# Antibody variants against a DUF3310 protein from Peptostreptococcus

The target is a Peptostreptococcus protein of unknown function in the DUF3310 family, or possibly one domain of it. Its binding site is largely helical and combines exposed aromatic and aliphatic side chains with many charged ones.

Target sequence: MDKKIDSIRPNYYNDSKISPFDVIDDWQLDFYAGSILKYLKRAGKKPGEDRLKDLRKVKTYIDKMIDLEVSKSK

Starting antibody Fv: VH: QVQLLESGGKLVKPGGSLRLSCAASGFNFSRFPMIWIRQAPGKGLEWISYITANGGITIYADSLMGRFTISRDNAKNSLYLQMNSLRTEDTAVYYCARTIEEFDDDEDRLIDEIHWGQGTLVTVSS VL: DIVMTQSPLSLPVTPGEPASISCRSSQSIVDSSDYTYLEWYLQKPGQSPQLLIYLVSNRASGVPDRFSGSGSGTDFTLKISRVEAEDAGVYYCMQSRYVPYTFGGGTKVEIK

Predicted structure:
């Protein structure tokens, strides 16, 4: 396991045994789903960052995933 | 550092087939959706196909009439376009491109960029 | 599909003069978070398209501040405050809100 990428990431992602980046790699999440997980993990934990702002970023990516599913059924 | 390199463009006869490849590097290819865009000589840009990161959703421009197939091999960091029943109007430079919607690390704004390859020329002529 | 309509189709400009290009979408390209997915590209002769502006008004990295974008609803504008020789080429607007992504027909800017 190579942790070089994790060493440059803010520690509000690494405050537990399993980081969101570990889950992203293990579950092979795509960019949208990985971003959702990242922002959920840090919501309300980044200094100076409003929790609501992170939740709105999650909403943005979820809505994009829904839009793609809707376009598939056409 | 994002690099996309298309290959396989050449002269083919009408009714022929051709497969284009796009080699990706400088990013985690398997995490991102990809698109093909083409430009006929002296004409504007035309989106032609979209594929999700895992390949589960593929979408095509109606103008292709089912003749083209987008695919990817994430183990090889490669995107493909299989073109069948080629017509003279398919003559174009074909670009692969990566789409991205990414929030800045400072998180003040969303970045919405498309990263383009260099293109490969397909000529369909008798 | 969303139709993107550009005007003018051709724009001869004297060096040092301003230029303005308009783009209209056939329907809203705004998401539920109020992001408007409008991009501007410049394609110089013999090159692939180069991103200038994303999300209506944000300059891409390395793009000079003489380029600015604006607009709301379905009407968008790209402005070049003082056109330089290297600005010659074809400008495209593009929407990336809905697949299929669609481009305007292009505006050829010529330096006279």
């Amino acid at each position: 396991m190579d942790k070089k990428i994790d060493s440059i990431r803010p520690n509000y992602y690494n405050d537990s045994k399993i980081s969101p980046f570990d889950v992203i790699d293990d579950w092979q999440l795509d960019f949208y789903a990985g971003s959702i997980l990242k922002y959920l993990k840090r919501a309300g934990k980044k200094p100076g960052e409003d929790r609501l702002k992170d939740l709105r970023k999650v909403k943005t990516y979820i809505d994009k995933m829904i839009d793609l599913e809707v376009s598939k059924s056409k | 550092q994002v690099q996309l390199l298309e290959s396989g463009g050449k002269l083919v006869k009408p009714g022929g087939s051709l497969r284009l490849s796009c080699a990706a590097s400088g990013f985690n290819f398997s995490r991102f959706p990809m698109i093909w865009i083409r430009q006929a000589p002296g004409k504007g840009l035309e989106w032609i196909s979209y594929i999700t990161a895992n390949g589960g959703i593929t979408i095509y421009a109606d103008s292709l009439m089912g003749r083209f197939t987008i695919s990817r091999d994430n183990a090889k960091n490669s995107l493909y376009l299989q073109m069948n029943s080629l017509r003279t109007e398919d003559t174009a430079v074909y670009y692969c491109a990566r789409t991205i919607e990414e929030f800045d690390d400072d998180e003040d704004r969303l970045i919405d960029e498309i990263h383009w390859g260099q293109g490969t020329l397909v000529t369909v002529s008798s | 599909d969303i139709v993107m309509t550009q005007s003018p189709l051709s724009l001869p400009v004297t060096p040092g003069e301003p230029a303005s290009i308009s783009c209209r979408s056939s329907q809203s390209i705004v998401d539920s978070s109020d992001y408007t997915y409008l991009e501007w590209y410049l394609q110089k002769p013999g090159q692939s398209p180069q991103l200038l502006i994303y999300l209506v008004s944000n300059r891409a990295s390395g793009v000079p501040d003489r380029f600015s974008g604006s607009g709301s609803g379905t009407d968008f504008t790209l402005k070049i405050s003082r056109v330089e020789a290297e600005d010659a080429g074809v400008y495209y607007c593009m929407q990336s809100r809905y697949v299929p992504y669609t481009f305007g027909g292009g505006t050829k800017v010529e330096i006279k």

All structures and binding effects described here are model predictions, and experiments could show something different. Numbering is sequential along each chain. Each variant is built on and compared with the template, meaning the best design so far.

## Variant 1

Four heavy-chain changes are combined: F to Y at position 32, I to V at 57, F to W at 103 and D to W at 108. The variant scores far below the template.

In the template, heavy-chain F32 rests on target F31, I57 on target L68 and K72, and F103 against target Y39, K57, T60 and Y61. Heavy-chain D108 only grazes target K53. The variant has no reliable pose. Two bulky tryptophans may crowd CDR-H3, but no single change can be blamed.

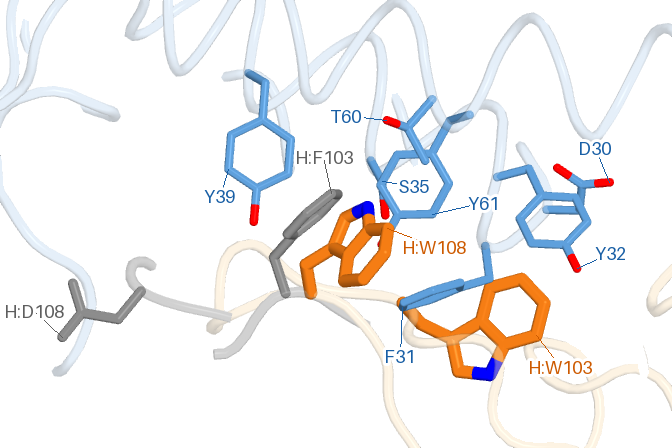
Heavy-chain F to W at 103 and D to W at 108, overlaid on the template pose near target Y39, T60 and Y61, with old side chains gray, new ones orange and target residues blue. Here and below, any dashes link polar atoms that lie close in one sampled model; some don't hold up in repeat predictions, and the text doesn't count them.

## Variant 2

Heavy-chain R to W at position 31 and Y to T at 50 accompany light-chain Y to I at 35 and Y to R at 101. This combination scores below the template.

Heavy-chain R31 originally forms a salt bridge with target D25 and lies against Q28, D30 and F31, while heavy-chain Y50 covers target L68. The light-chain tyrosines make little or no contact. The variant's placement is uncertain, leaving the cause unresolved.

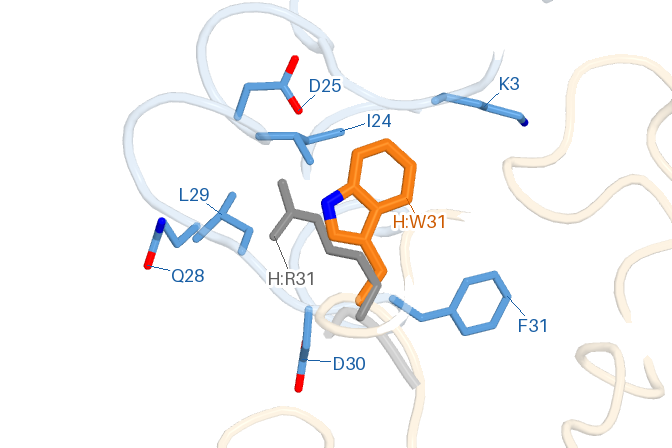
Heavy-chain R to W at 31, near target I24, D25, D30 and F31.

## Variant 3

The heavy-chain changes are R to W at position 31 and A to G at 53. The pair scores above the template and is carried forward.

Heavy-chain W31 gives up the salt bridge to target D25 but packs against I24, D30, F31 and G34, keeping its backbone hydrogen bond to F31. A broad ring plausibly suits this partly nonpolar patch. Where alanine only brushed target D30, heavy-chain G53 and its neighbor N54 now hydrogen-bond to it through their backbones, perhaps because glycine allows a closer approach. Heavy-chain I59 also gains contact with target S71. The two changes share the credit, though W31 alone evidently does not explain the setback in variant 2.

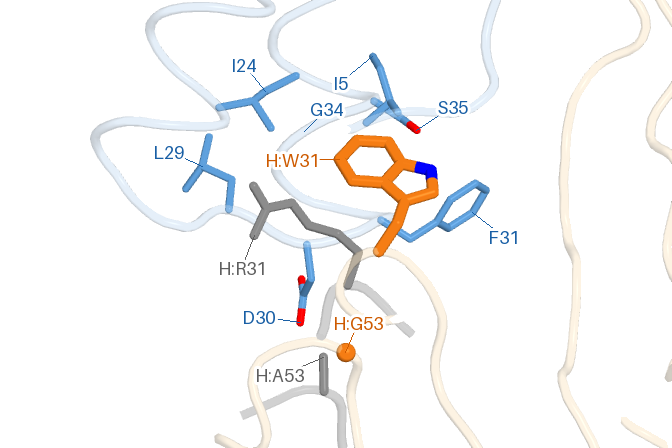
Heavy-chain R to W at 31 and A to G at 53, with target I24, D30, F31 and G34.

## Variant 4

With heavy-chain N to A at position 28 and D to N at 105, the design scores below the template.

Position 28 has no lasting contact in either form. Heavy-chain D105 forms salt bridges with target R42, K46 and K57, and neutral asparagine loses them. Lost charge pairing is the likely cause, despite new packing between heavy-chain D108 and target K57.

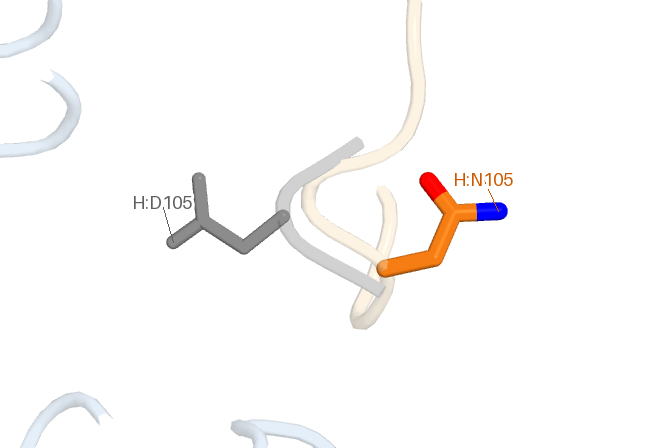
Heavy-chain D to N at 105, with the template overlaid on the new pose and no target residue close enough to draw.

## Variant 5

The light-chain changes are D to G at position 34, Y to F at 35, S to A at 96 and P to R at 100. Together they score above the template and are retained.

Only position 100 acquires a contact: the long arginine in CDR-L3 reaches the backbone of target S71 and hydrogen-bonds to it. Elsewhere, the backbones of heavy-chain F103 and D105 gain hydrogen bonds to target Y61 and K46, respectively, while light-chain Y37 stops packing on target K64. The arginine is a plausible contributor, but its effect is not isolated.

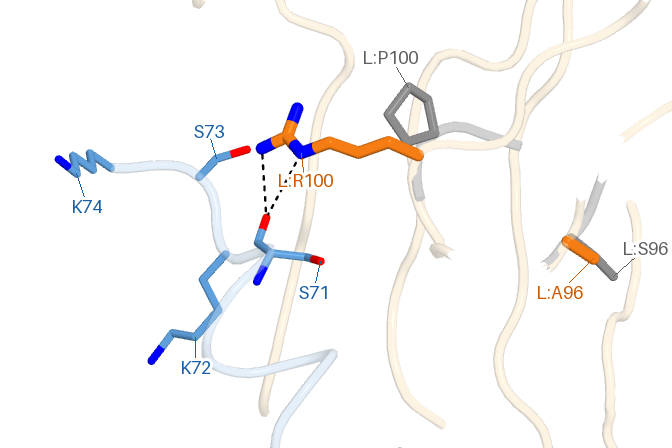
Light-chain P to R at 100 and S to A at 96, near target S71 and K72.

## Variant 6

Heavy-chain T to I at position 58 is paired with I to K at 111. The variant scores level with the template, which stays in place.

Neither original residue holds onto the target. Afterward, heavy-chain I58 only skims target K72 and S73, and K111 finds no partner, consistent with the unchanged outcome.

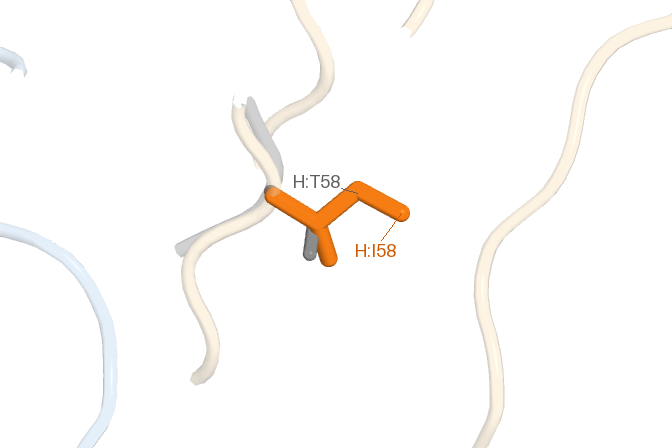
Heavy-chain T to I at 58, with no target residue near enough to show.

## Variant 7

Changing heavy-chain I to R at position 100 and F to Y at 103 gives a design that scores far below the template.

Heavy-chain I100 has no persistent contact in this template, whereas F103 lies against target K57, T60 and Y61. The variant cannot be placed confidently. The added hydroxyl may fit poorly there, or the arginine may disturb CDR-H3.

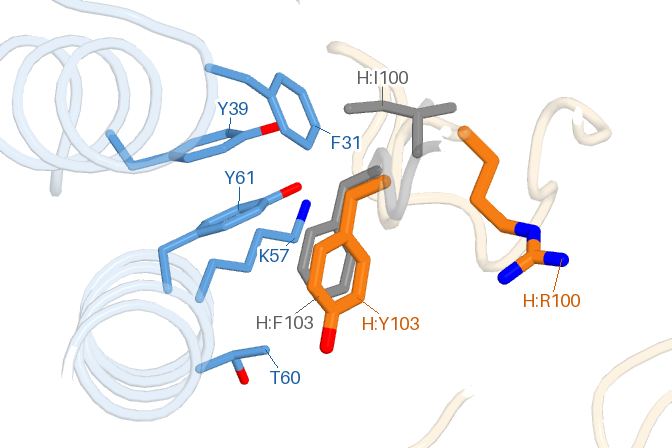
Heavy-chain F to Y at 103 and I to R at 100, with target F31, K57, T60 and Y61.

## Variant 8

This variant carries heavy-chain E to M at position 101 and D to I at 106. It scores far below the template.

Heavy-chain E101 hydrogen-bonds to target Y32 and forms a salt bridge with K64, while D106 has only marginal contact with target K46. No dependable pose emerges after the changes. Methionine offers similar length without the carboxylate, so losing the E101 interactions is the likelier explanation.

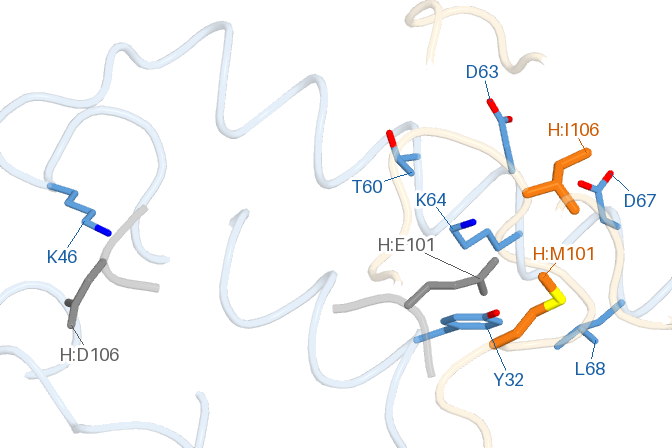
Heavy-chain E to M at 101 and D to I at 106, overlaid on the template pose near target Y32, K46 and K64.

## Variant 9

The heavy-chain changes are I to L at position 59, E to D at 101, E to L at 102 and F to T at 103. The result scores far below the template.

Heavy-chain I59 had packed on target S71 and K72, and E102 on target F31. The variant lacks a credible pose. Aspartate may be too short to bridge target Y32 and K64, and threonine cannot replace the ring against target Y61, but these effects cannot be separated.

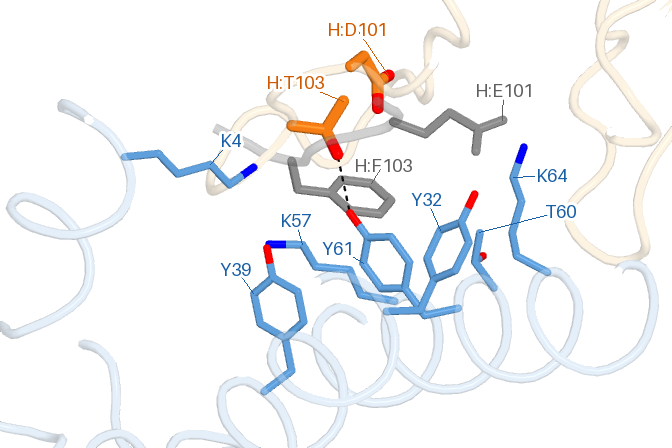
Heavy-chain E to D at 101 and F to T at 103, with target Y32, Y61 and K64.

## Variant 10

Heavy-chain T to N at position 58, together with D to R at 108, scores below the template.

Heavy-chain N58 makes only a glancing contact with target K72. Heavy-chain D108, although near acidic target E49, forms salt bridges with K53 and K57, and arginine keeps none of them. Heavy-chain E101 and F103 also lose some contacts, and light-chain R100 ends up near the like-charged target K74. Charge reversal beside the lysines probably unsettles CDR-H3.

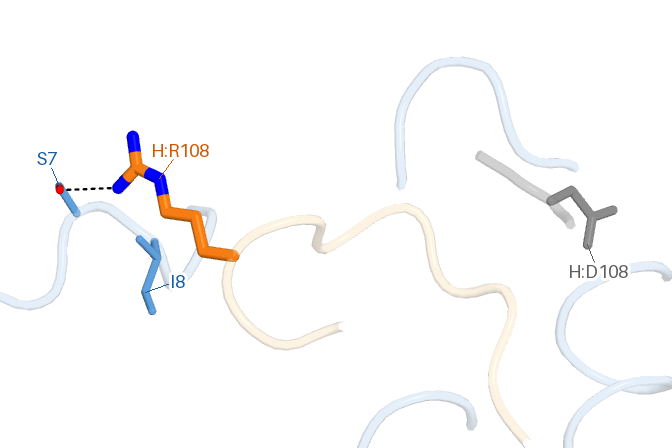
Heavy-chain D to R at 108, with the template overlaid on the new pose and target S7 and I8 drawn.

## Variant 11

Heavy-chain I to F at position 59 is combined with light-chain R to H at 100. The design scores below the template.

The phenylalanine keeps contact with target S71 and K72 and adds L68. However, the shorter histidine loses the hydrogen bond to S71, and heavy-chain G53 and N54 let go of target D30. The extra packing apparently does not offset these losses.

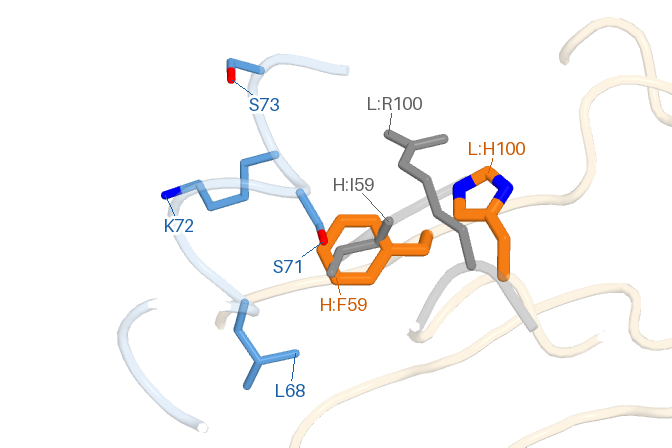
Heavy-chain I to F at 59 and light-chain R to H at 100, with target L68, S71 and K72.

## Variant 12

Here the heavy-chain changes are T to I at position 58 and R to K at 109. The variant scores above the template and replaces it.

Neither position engages the target steadily before or after, so contacts do not explain the gain. Heavy-chain I58 brought no benefit in variant 6, which hints at a role for K109 or the combination.

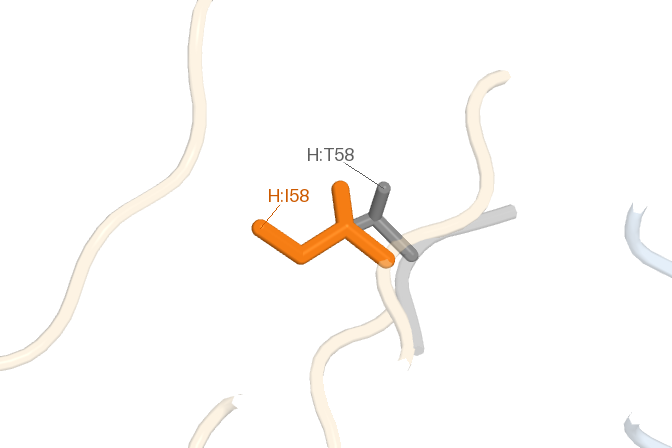
Heavy-chain T to I at 58, with no target residue within drawing range.

## Variant 13

With heavy-chain W to K at position 31 and I to H at 57, the design scores far below the template.

Heavy-chain W31 had covered the patch around target I24 and F31, and I57 had leaned on target L68 and K72. The new pose is unreliable. Both replacements are more polar, which may weaken packing on both patches.

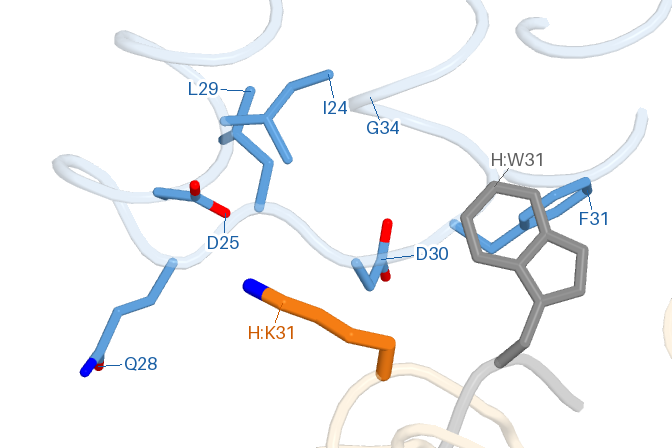
Heavy-chain W to K at 31, near target I24, D30, F31 and G34.

## Variant 14

Heavy-chain G to E at position 53, E to Y at 107 and D to V at 108 join light-chain S to E at 32. This set scores far below the template.

Originally, heavy-chain G53 hydrogen-bonds to target D30, heavy-chain D108 pairs with target K53, and light-chain S32 hydrogen-bonds to target D63. Heavy-chain E107 has no stable partner. The variant has no trustworthy pose. Each new glutamate may be repelled by a target aspartate, and valine cannot form the salt bridge.

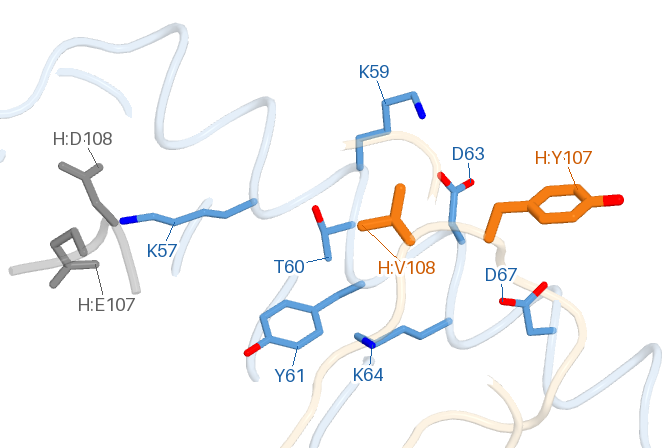
Heavy-chain E to Y at 107 and D to V at 108, overlaid on the template pose near target K57, T60 and Y61.

## Variant 15

Heavy-chain I to K at position 111 and light-chain Y to D at 98 together score far below the template.

Neither original residue has a steady contact, and light-chain D98 merely brushes target S71. Heavy-chain N54 loses packing on target D30, but other contacts appear, including a salt bridge from heavy-chain D106 to target K46. These shifts do not explain so large a drop. Because K111 was tolerated in variant 6, suspicion falls on D98, perhaps through the shape of CDR-L3.

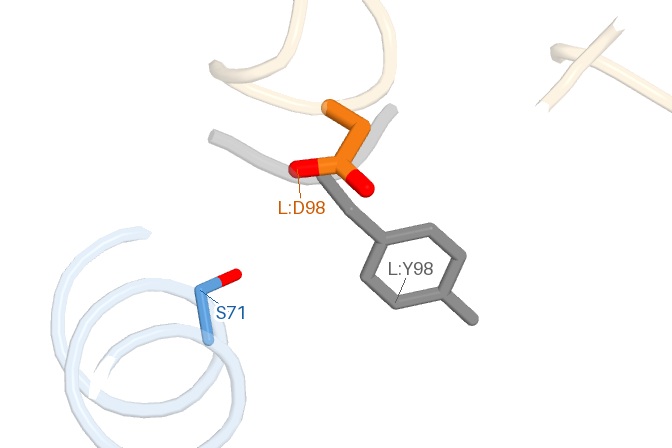
Light-chain Y to D at 98, near target S71.

## Best design and target preferences

Variant 12 is the best design overall. It scores far above the starting antibody, with a moderately confident predicted interface. It carries heavy-chain W31, G53, I58 and K109, and light-chain G34, F35, A96 and R100.

Final sequence: VH: QVQLLESGGKLVKPGGSLRLSCAASGFNFSWFPMIWIRQAPGKGLEWISYITGNGGIIIYADSLMGRFTISRDNAKNSLYLQMNSLRTEDTAVYYCARTIEEFDDDEDKLIDEIHWGQGTLVTVSS VL: DIVMTQSPLSLPVTPGEPASISCRSSQSIVDSSGFTYLEWYLQKPGQSPQLLIYLVSNRASGVPDRFSGSGSGTDFTLKISRVEAEDAGVYYCMQARYVRYTFGGGTKVEIK

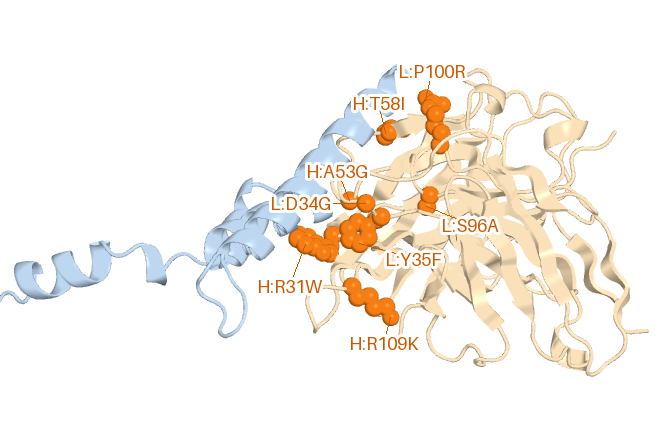
The final complex, with the target pale blue, the antibody pale orange and side chains that differ from the start as orange spheres.

Every variant combines changes, so preferences at single positions remain inferences. The predictions favor a large aromatic at heavy-chain 31 against target I24 and F31, and glycine at heavy-chain 53 beside target D30. Heavy-chain Y50, I57 and I59 supply packing along target L68, S71 and K72.

In CDR-H3, they favor glutamate at 101 for target Y32 and K64, phenylalanine at 103 against target K57, T60 and Y61, and aspartates at 105 and 108 toward the basic patch, although only D108 keeps a salt bridge in the final model. The light-chain contributions are polar: S32 to target D63, S33 to T60, Y37 to K64, R97 to D67 and R100 to the S71 backbone.

The predictions argue against removing or reversing those CDR-H3 charges, replacing heavy-chain F103, making heavy-chain 31 and 57 polar, or placing acids beside target D30 and D63. Light-chain Y98 also seems worth keeping, despite having no steady contact with the target.